Mutating a minibinder against GDP-mannose pyrophosphatase

Our target is a bacterial GDP-mannose pyrophosphatase.

Target sequence: MKINTVKKITDCKYLNLFSICYNDRVNHEKQWIFASRSERLNPFEQDYTKPNAVVIVPYHIQEKKLVVIKEFRVAIGGYQYGFPAGLVDKDESVEQAGKRELFEETGLTATKILKKSPVVFSSSGMTDESVSMMFVECKGHPTNSFNEASEDIEVMMLSRKQASDIICDNKIKFDVKLWIVLNTFASQGII

Starting binder sequence: SSLQKAIEKLQELIKEAEENGGDEEELQNLQFLLAMMSNFLSANGDDDDDDEEELVKKFFKLFY

The predicted pose of the binder on its target:
Amino acid sequence: MKINTVKKITDCKYLNLFSICYNDRVNHEKQWIFASRSERLNPFEQDYTKPNAVVIVPYHIQEKKLVVIKEFRVAIGGYQYGFPAGLVDKDESVEQAGKRELFEETGLTATKILKKSPVVFSSSGMTDESVSMMFVECKGHPTNSFNEASEDIEVMMLSRKQASDIICDNKIKFDVKLWIVLNTFASQGII
Amino acid sequence: SSLQKAIEKLQELIKEAEENGGDEEELQNLQFLLAMMSNFLSANGDDDDDDEEELVKKFFKLFY
């Protein structure tokens, strides 16, 4: 497959639709439309070394527990287990954003950055939004008092045993990033 | 707003595709994106405390 053209088909300040013309494997012309926050006429010219968002994988050092959130997701009709996440602001590093978002969503303070993923994509079938996963040690007492009224988020801390108990539970809706990390934590005790 | 204008454009494109017998896969792409944006705006668009930039940021938070 090869992309032939990219056109911005709306002219708005914060979000635009883009039309991609490409040829499929049998050389038929196809069109795909997606939404992007890109300010460029061609969003494929963006710097893919800088993510749009950070996902924080927090390990509570004193409790020896993985910090997760349970968030209502309308599209799956229920609560999903996932990680704290948020946008990286224009003048903010990934590390600054990750520490800020962790505190805002959970009340916890990052104390040490263990590792950070490269830029990865979680929904590339629908959007070019990208993330970096930031693995941290943290401290404090979790709270959701800083959440917005439109957010339905519960902060949980899971022991290794609790992770093992739920990892194959078919009644729980897991985010894919969360499940992979949780499975490693359940089996190895590390993030 | 940017989301409202995107919705309007999608509705226009869907109408054109239905009238002209457009490719079914392309039509499904348009319909899916329209539904996602419309549902998001309906659930979130009346918050008086949110500006347009913050609303768009909330929309993209759905993907991570």

Every structure and every verdict on binding here comes from prediction, and none is measured.

1. We begin with p.Tyr64Ile at the binder's C-terminus, where the tyrosine rests against the target's Ala53, Leu87 and Val131. The mutation is predicted to boost binding, and this design becomes the current lead. Isoleucine keeps the target's Ala53 and Val131, trades Leu87 for Ala85 and Gly86, and hydrogen-bonds through its backbone to the target's Lys177. A more compact hydrophobic side chain may let the chain end settle more snugly.

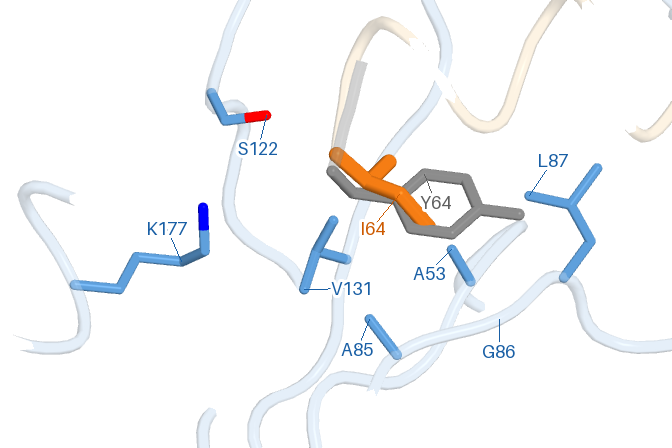
The p.Tyr64Ile site, with the old side chain in gray, the new one in orange and target residues, including Ala53, Val131 and Lys177, in blue. Throughout, dashed lines are the polar contacts of just the one model drawn; some don't hold up in repeat predictions, and the text doesn't count them.

2. Next comes p.Glu26Phe/p.Met36Glu/p.Lys57Glu. In the binder's second helix, Glu26 touches target Gln31 and hydrogen-bonds to its backbone, while Met36 meets target Met126. In the third helix, Lys57 lies against target Leu87 and forms a salt bridge with target Asp89. Computed binding is essentially unchanged, so we keep the current lead. Phe26 spreads across the target's Gln31, Trp32 and Ile33, but Glu36 only grazes the target and Glu57 loses the salt bridge. Gains and losses may be cancelling.

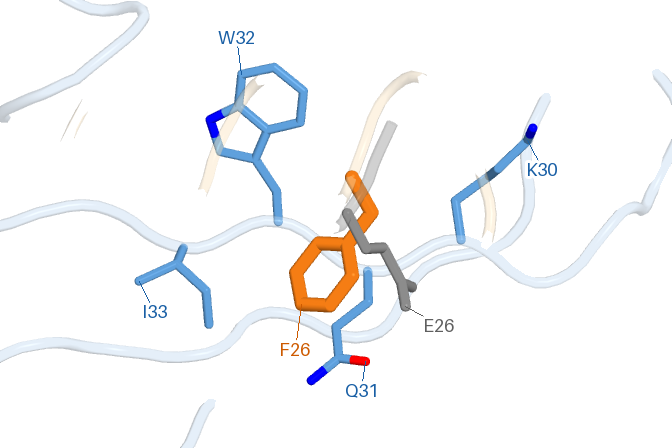
The p.Glu26Phe site beside target Gln31, Trp32 and Ile33.

3. Now consider p.Ser2Asp/p.Glu26Phe/p.Glu53Met. Ser2, at the start of the binder's first helix, touches target Cys12 and Leu15 and hydrogen-bonds to the backbone of target Tyr14. Binder Glu26 again starts against target Gln31, and Glu53, in the third helix, leans on target Tyr14. Predicted affinity rises, and all three mutations join the current lead. Asp2 hydrogen-bonds to the backbone of the target's Lys13, Tyr14 and Leu15, plausibly because a carboxylate suits the amide groups of this loop. Phe26 again covers target Gln31 through Ile33, and Met53 stays on target Tyr14. This trial alone cannot divide the credit.

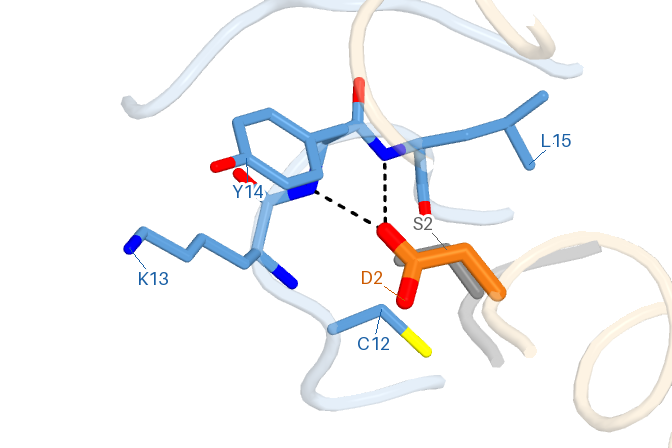
The p.Ser2Asp site with target Cys12, Lys13, Tyr14 and Leu15.

4. We turn to p.Met37Phe/p.Lys57Glu/p.Lys61Arg. Binder Met37, in the second helix, touches target Leu15, and binder Lys57 pairs with target Asp89. Lys61, in the third helix, forms salt bridges with the target's Glu105 and Glu151 and hydrogen-bonds to its Ala85 backbone. The variant ranks worse than the current lead. Phe37 additionally reaches target Leu17, but Arg61 loses target Glu151, and Glu57 puts a negative charge beside target Asp89. Poorer charge pairing probably outweighs the extra packing, though no single mutation is isolated.

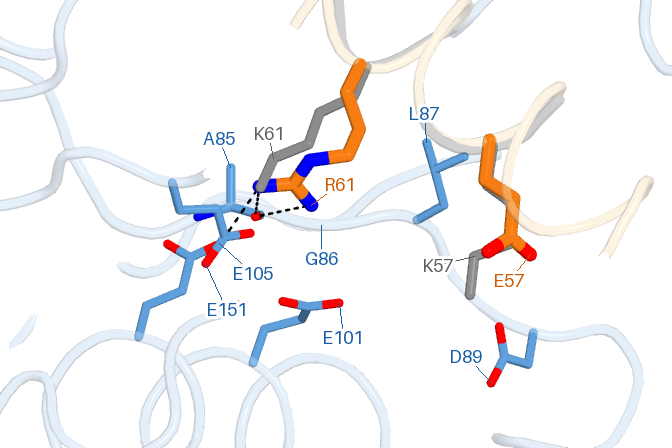
The p.Lys57Glu/p.Lys61Arg sites near target Asp89, Glu105 and Glu151.

5. Here we have p.Asp2Leu/p.Leu10Val/p.Asn29Leu. Binder Asp2 holds the backbone of the target's Lys13 to Leu15 loop, and Leu10, also in the first helix, touches target Leu17. Asn29, in the second helix, contacts target Trp32 and Ile33 and hydrogen-bonds to the latter's backbone. Computed binding goes down sharply. The binder has no reliable placement, so we cannot read new contacts. Leucine side chains cannot form hydrogen bonds, which suggests that lost polar anchors contribute.

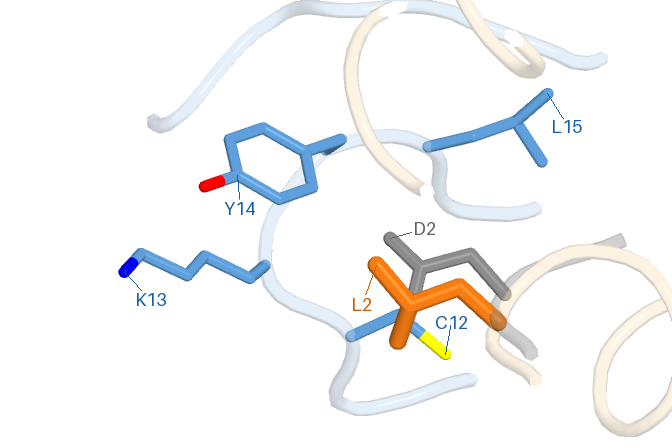
The p.Asp2Leu site, superimposed on the earlier design's pose, with target Cys12 through Leu15.

6. The single mutation p.Leu62Glu changes a third-helix residue that has no consistent contact with the target. It is predicted to diminish binding. Glu62 only brushes the target's Arg73, Val74 and Ala75. Elsewhere, the backbone of binder Lys61 gains a hydrogen bond to target Arg73, while binder Glu25 loses its salt bridge to target Lys30. These shifts offer no clear explanation, though leucine may help support the binder's own fold.

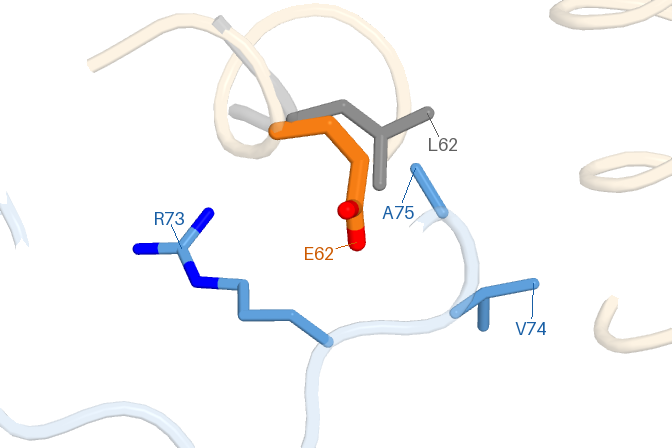
The p.Leu62Glu site alongside target Arg73, Val74 and Ala75.

7. With p.Glu52Asn, we alter a third-helix glutamate that lies against target Tyr14. Predicted affinity falls steeply, and the binder's position becomes uncertain. Asparagine is shorter, uncharged and less favorable in a helix, any of which might matter, but the old contact hardly accounts for so large an effect.

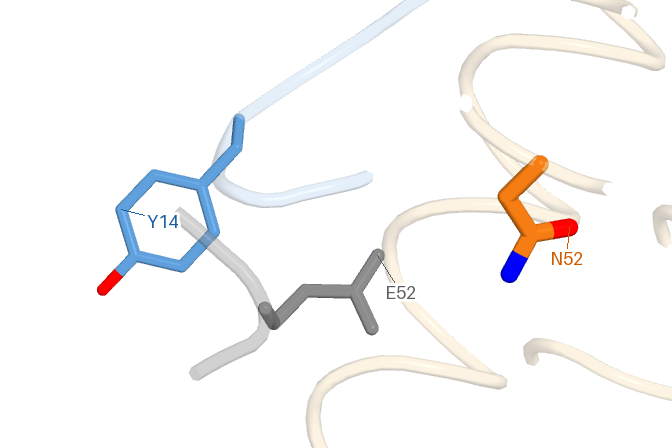
The p.Glu52Asn site, overlaid on the earlier design's pose, next to target Tyr14.

8. Take now p.Asp2Lys/p.Ala6Leu/p.Asn29Met. The binder's Asp2 and Asn29 both hydrogen-bond to target backbone, and its Ala6, in the first helix, sits against target Leu17. This combination ranks far worse, with no dependable arrangement of the complex to inspect. Lysine and methionine are unlikely to reproduce those hydrogen bonds, and leucine may crowd the space where alanine fits, but we cannot separate these effects.

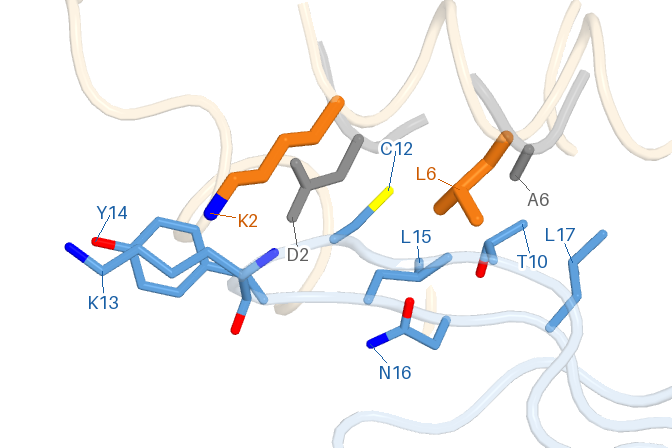
The p.Asp2Lys/p.Ala6Leu sites, placed on the earlier design's pose, near target Cys12 through Leu17.

9. In p.Asn39Ala, the binder residue belongs to the second helix and has no regular partner on the target. Computed binding goes down a long way. Ala39 has no partner either, yet binder Glu25 loses its salt bridge to target Lys30, and binder Met37 leaves target Leu15. Local contacts do not explain this, and an indirect effect on the binder's shape is only a possibility.

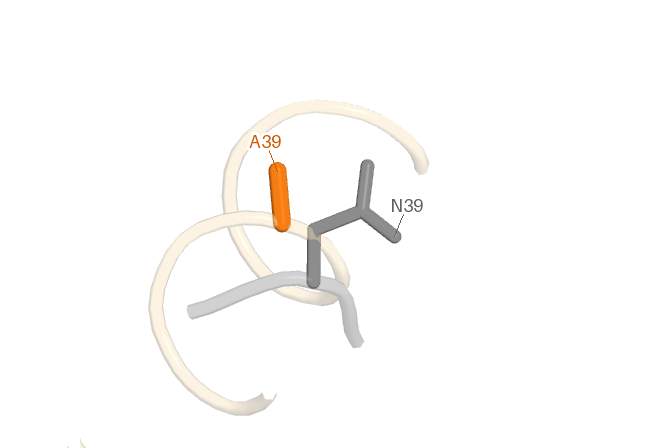
The p.Asn39Ala site, with no target residue near enough to be drawn.

10. Our next combination is p.Leu13Ile/p.Phe60Leu/p.Ile64Tyr. Binder Leu13, in the first helix, skims target Ile9 and Ile33. Phe60, in the third, nestles among the target's Leu15, Ala35, Ser36, Arg37 and Glu129, and binder Ile64 occupies the patch around target Ala53 and Val131. The result is a large fall in predicted affinity. Ile13 rests on target Ile33, but Leu60 no longer reaches target Ala35 or Ser36, and Tyr64 lacks the backbone hydrogen bond to target Lys177. The first trial suggests that tyrosine shares the blame, and leucine may underfill the phenylalanine's site.

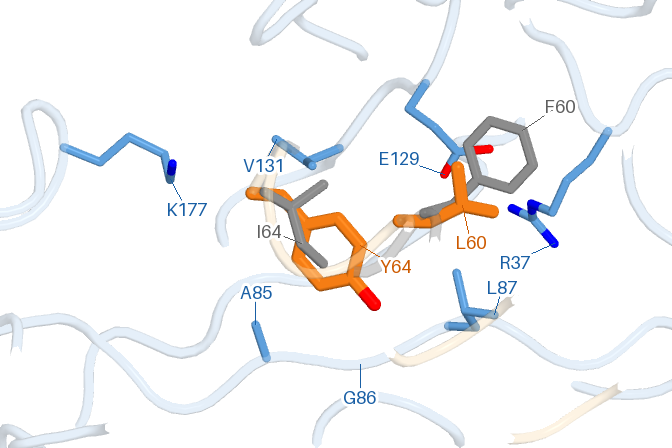
The p.Phe60Leu/p.Ile64Tyr sites with target Arg37, Glu129, Val131 and Lys177.

11. We move to p.Asn29Trp/p.Phe32Met/p.Ile64Val. Binder Asn29 hydrogen-bonds to the target strand at Ile33, its helix neighbor Phe32 touches target Met126, and binder Ile64 contacts the target's Ala53, Ala85, Gly86 and Val131. Together the mutations are predicted to diminish binding greatly, and no trustworthy binding mode emerges. Tryptophan may be too bulky to replace the asparagine, and valine may fill its patch less well, but neither is tested alone.

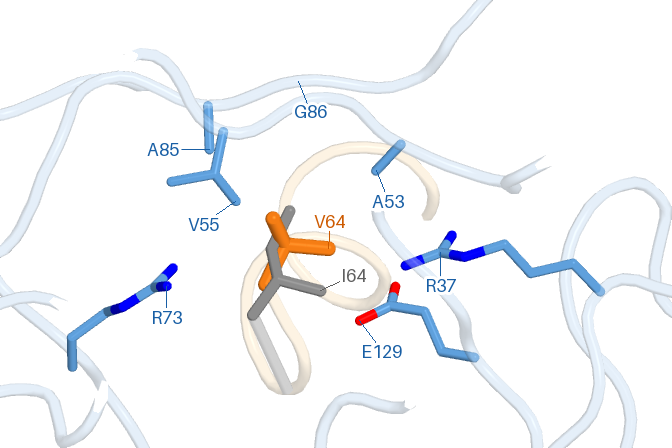
The p.Ile64Val site with target residues including Ala53, Ala85 and Gly86.

12. What about p.Asn29Phe/p.Phe59Val/p.Ile64Lys? Binder Asn29 meets target Trp32 and Ile33, Phe59 in the third helix touches target Leu15, and binder Ile64 sits in its largely nonpolar patch. The design ranks much worse, and where it docks is unclear. A lost hydrogen bond, reduced packing and a charge in a nonpolar site are all plausible costs. Every replacement of Asn29 accompanies a large predicted loss, though always alongside other mutations.

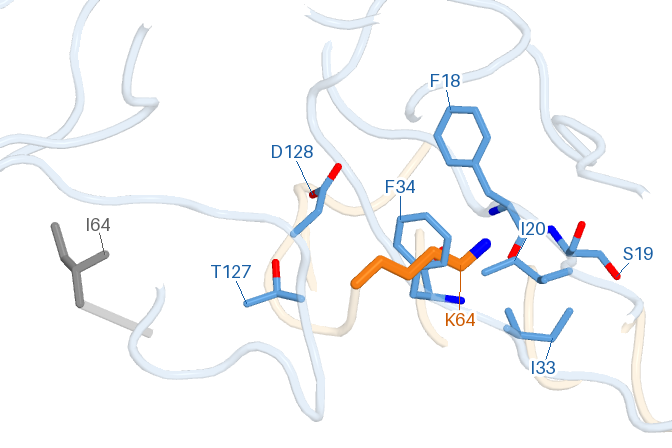
The p.Ile64Lys site, superimposed on the earlier design's pose, with target residues including Phe18, Ile33 and Phe34.

13. The mutation p.Lys9Arg changes a first-helix lysine that lies along the target's Ile9, Thr10 and Leu17. Predicted affinity falls sharply. Of those partners, Arg9 keeps only Thr10. Since the charge is the same, lysine's slender hydrocarbon stem probably suits this surface better than arginine with its broad, polar tip.

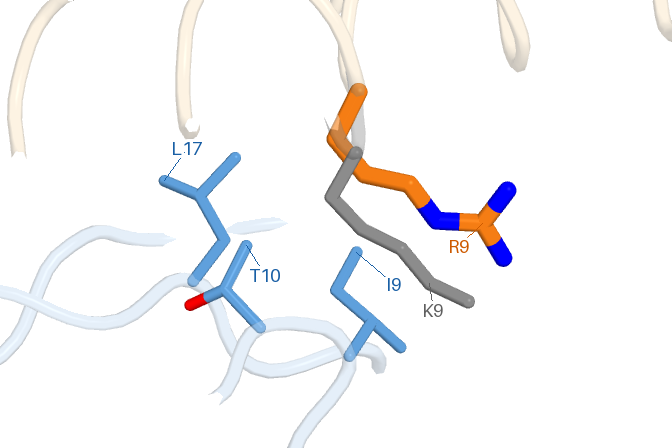
The p.Lys9Arg site beside target Ile9, Thr10 and Leu17.

14. Now we look at p.Lys57Met. The binder's lysine touches target Leu87 and pairs with target Asp89, while sitting near the like-charged target Arg100. Computed binding goes down. Methionine keeps the Leu87 contact but has neither charge interaction, which suggests that the salt bridge is worth more than the repulsion costs.

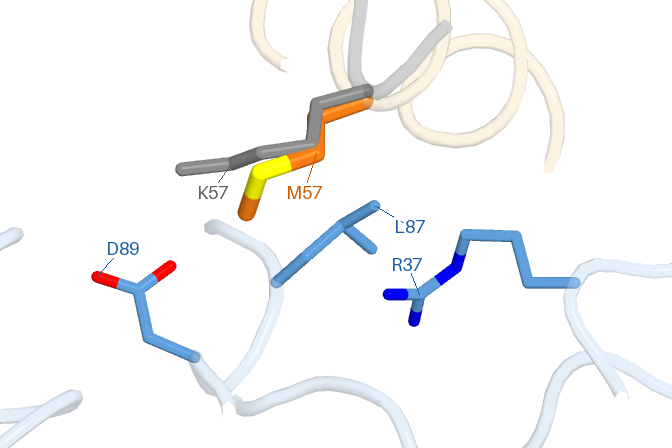
The p.Lys57Met site with target Arg37, Leu87 and Asp89.

15. At the same position, p.Lys57Val puts a short, branched side chain where lysine meets target Leu87 and Asp89. This ranks worse than the current lead. Valine still touches Leu87 but forms no salt bridge, and hydrogen bonds from binder Lys61 to target Ala85 and from binder Phe63 to target Ser123 also disappear. Hydrophobic contact alone again seems insufficient here.

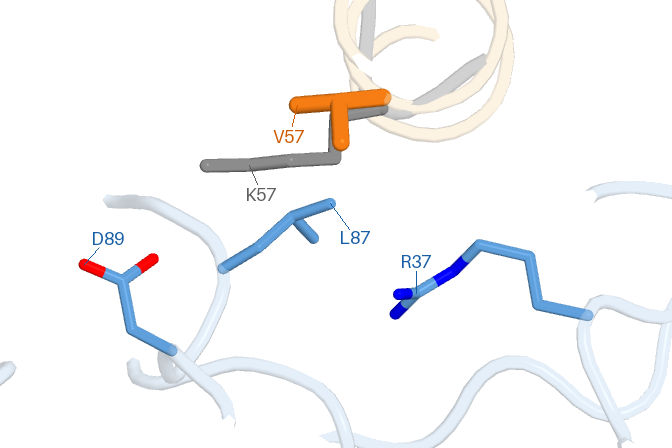
The p.Lys57Val site near target Arg37, Leu87 and Asp89.

16. Then there is p.Phe63Ala, at the end of the third helix. The binder's phenylalanine contacts the target's Ser123, Met126 and Thr127, and its backbone hydrogen-bonds to target Ser122 and Ser123. Predicted affinity falls. Alanine preserves the hydrogen bonds but loses the packing, so the ring itself appears to contribute.

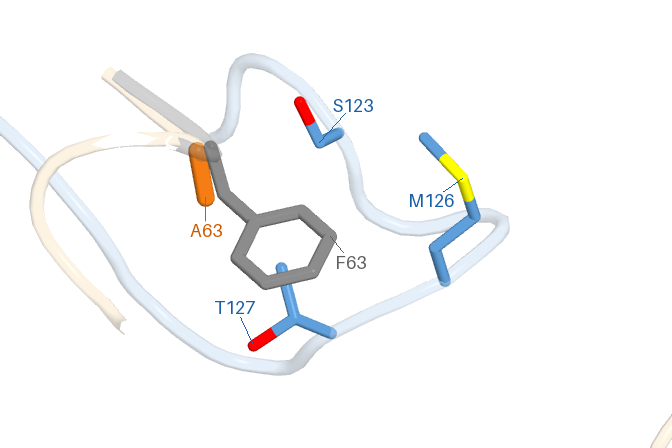
The p.Phe63Ala site with target Ser123, Met126 and Thr127.

17. With p.Phe26Glu, the starting glutamate replaces the ring that covers target Gln31, Trp32 and Ile33. The reversal is predicted to diminish binding. Glu26 regains its hydrogen bond to the target's Gln31 backbone but gives up Trp32 and Ile33. This isolates a benefit of Phe26, probably from broader packing along the target strand, while the separate contributions of binder Asp2 and Met53 remain unknown.

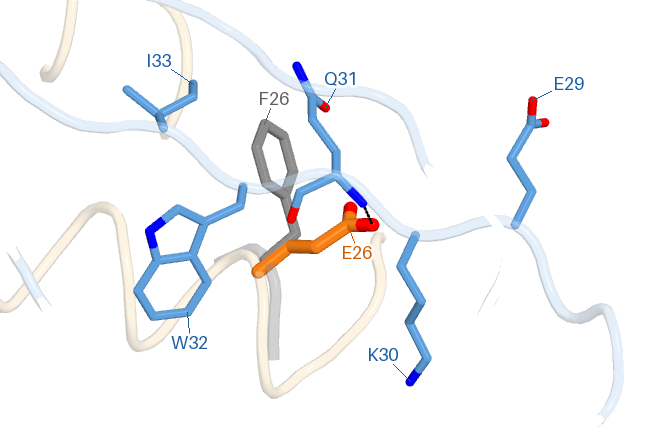
The p.Phe26Glu site alongside target Gln31, Trp32 and Ile33.

The best design overall is therefore the one from trial 3, carrying p.Ser2Asp/p.Glu26Phe/p.Glu53Met/p.Tyr64Ile. It ranks far better than the starting binder in predicted binding, and its interface is modelled with confidence.

Final binder sequence: SDLQKAIEKLQELIKEAEENGGDEEFLQNLQFLLAMMSNFLSANGDDDDDDEMELVKKFFKLFI

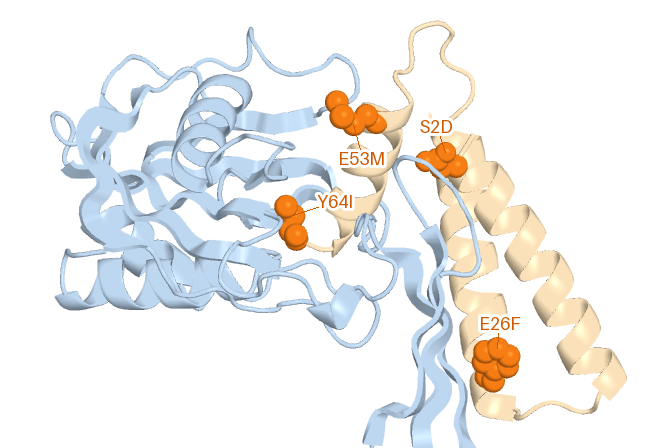
The whole final complex, with the target in pale blue, the binder in pale orange and side chains that differ from the start as orange spheres.

So what does this target want from a binder? The clearest evidence comes from single mutations. The predictions favor isoleucine over tyrosine at binder position 64, against target Ala53 and Val131. They favor phenylalanine at 26, along target Gln31 to Ile33, and at 63, against target Met126 and Thr127. They also favor lysine at 57, paired with target Asp89, and at 9, where shape seems to matter.

Less certainly, because these positions change only in combination, the predictions favor binder Asp2 and Asn29 for hydrogen bonds to target backbone, Phe60 for broad packing, and Lys61 for the target's Glu105 and Glu151.

They argue against swapping those polar anchors for hydrophobic side chains, shrinking the aromatic contacts or removing the positive charge at 57. They also favor leaving binder Asn39, Glu52 and Leu62 alone, since the replacement tried at each lowers computed binding even though these residues touch the target little or not at all.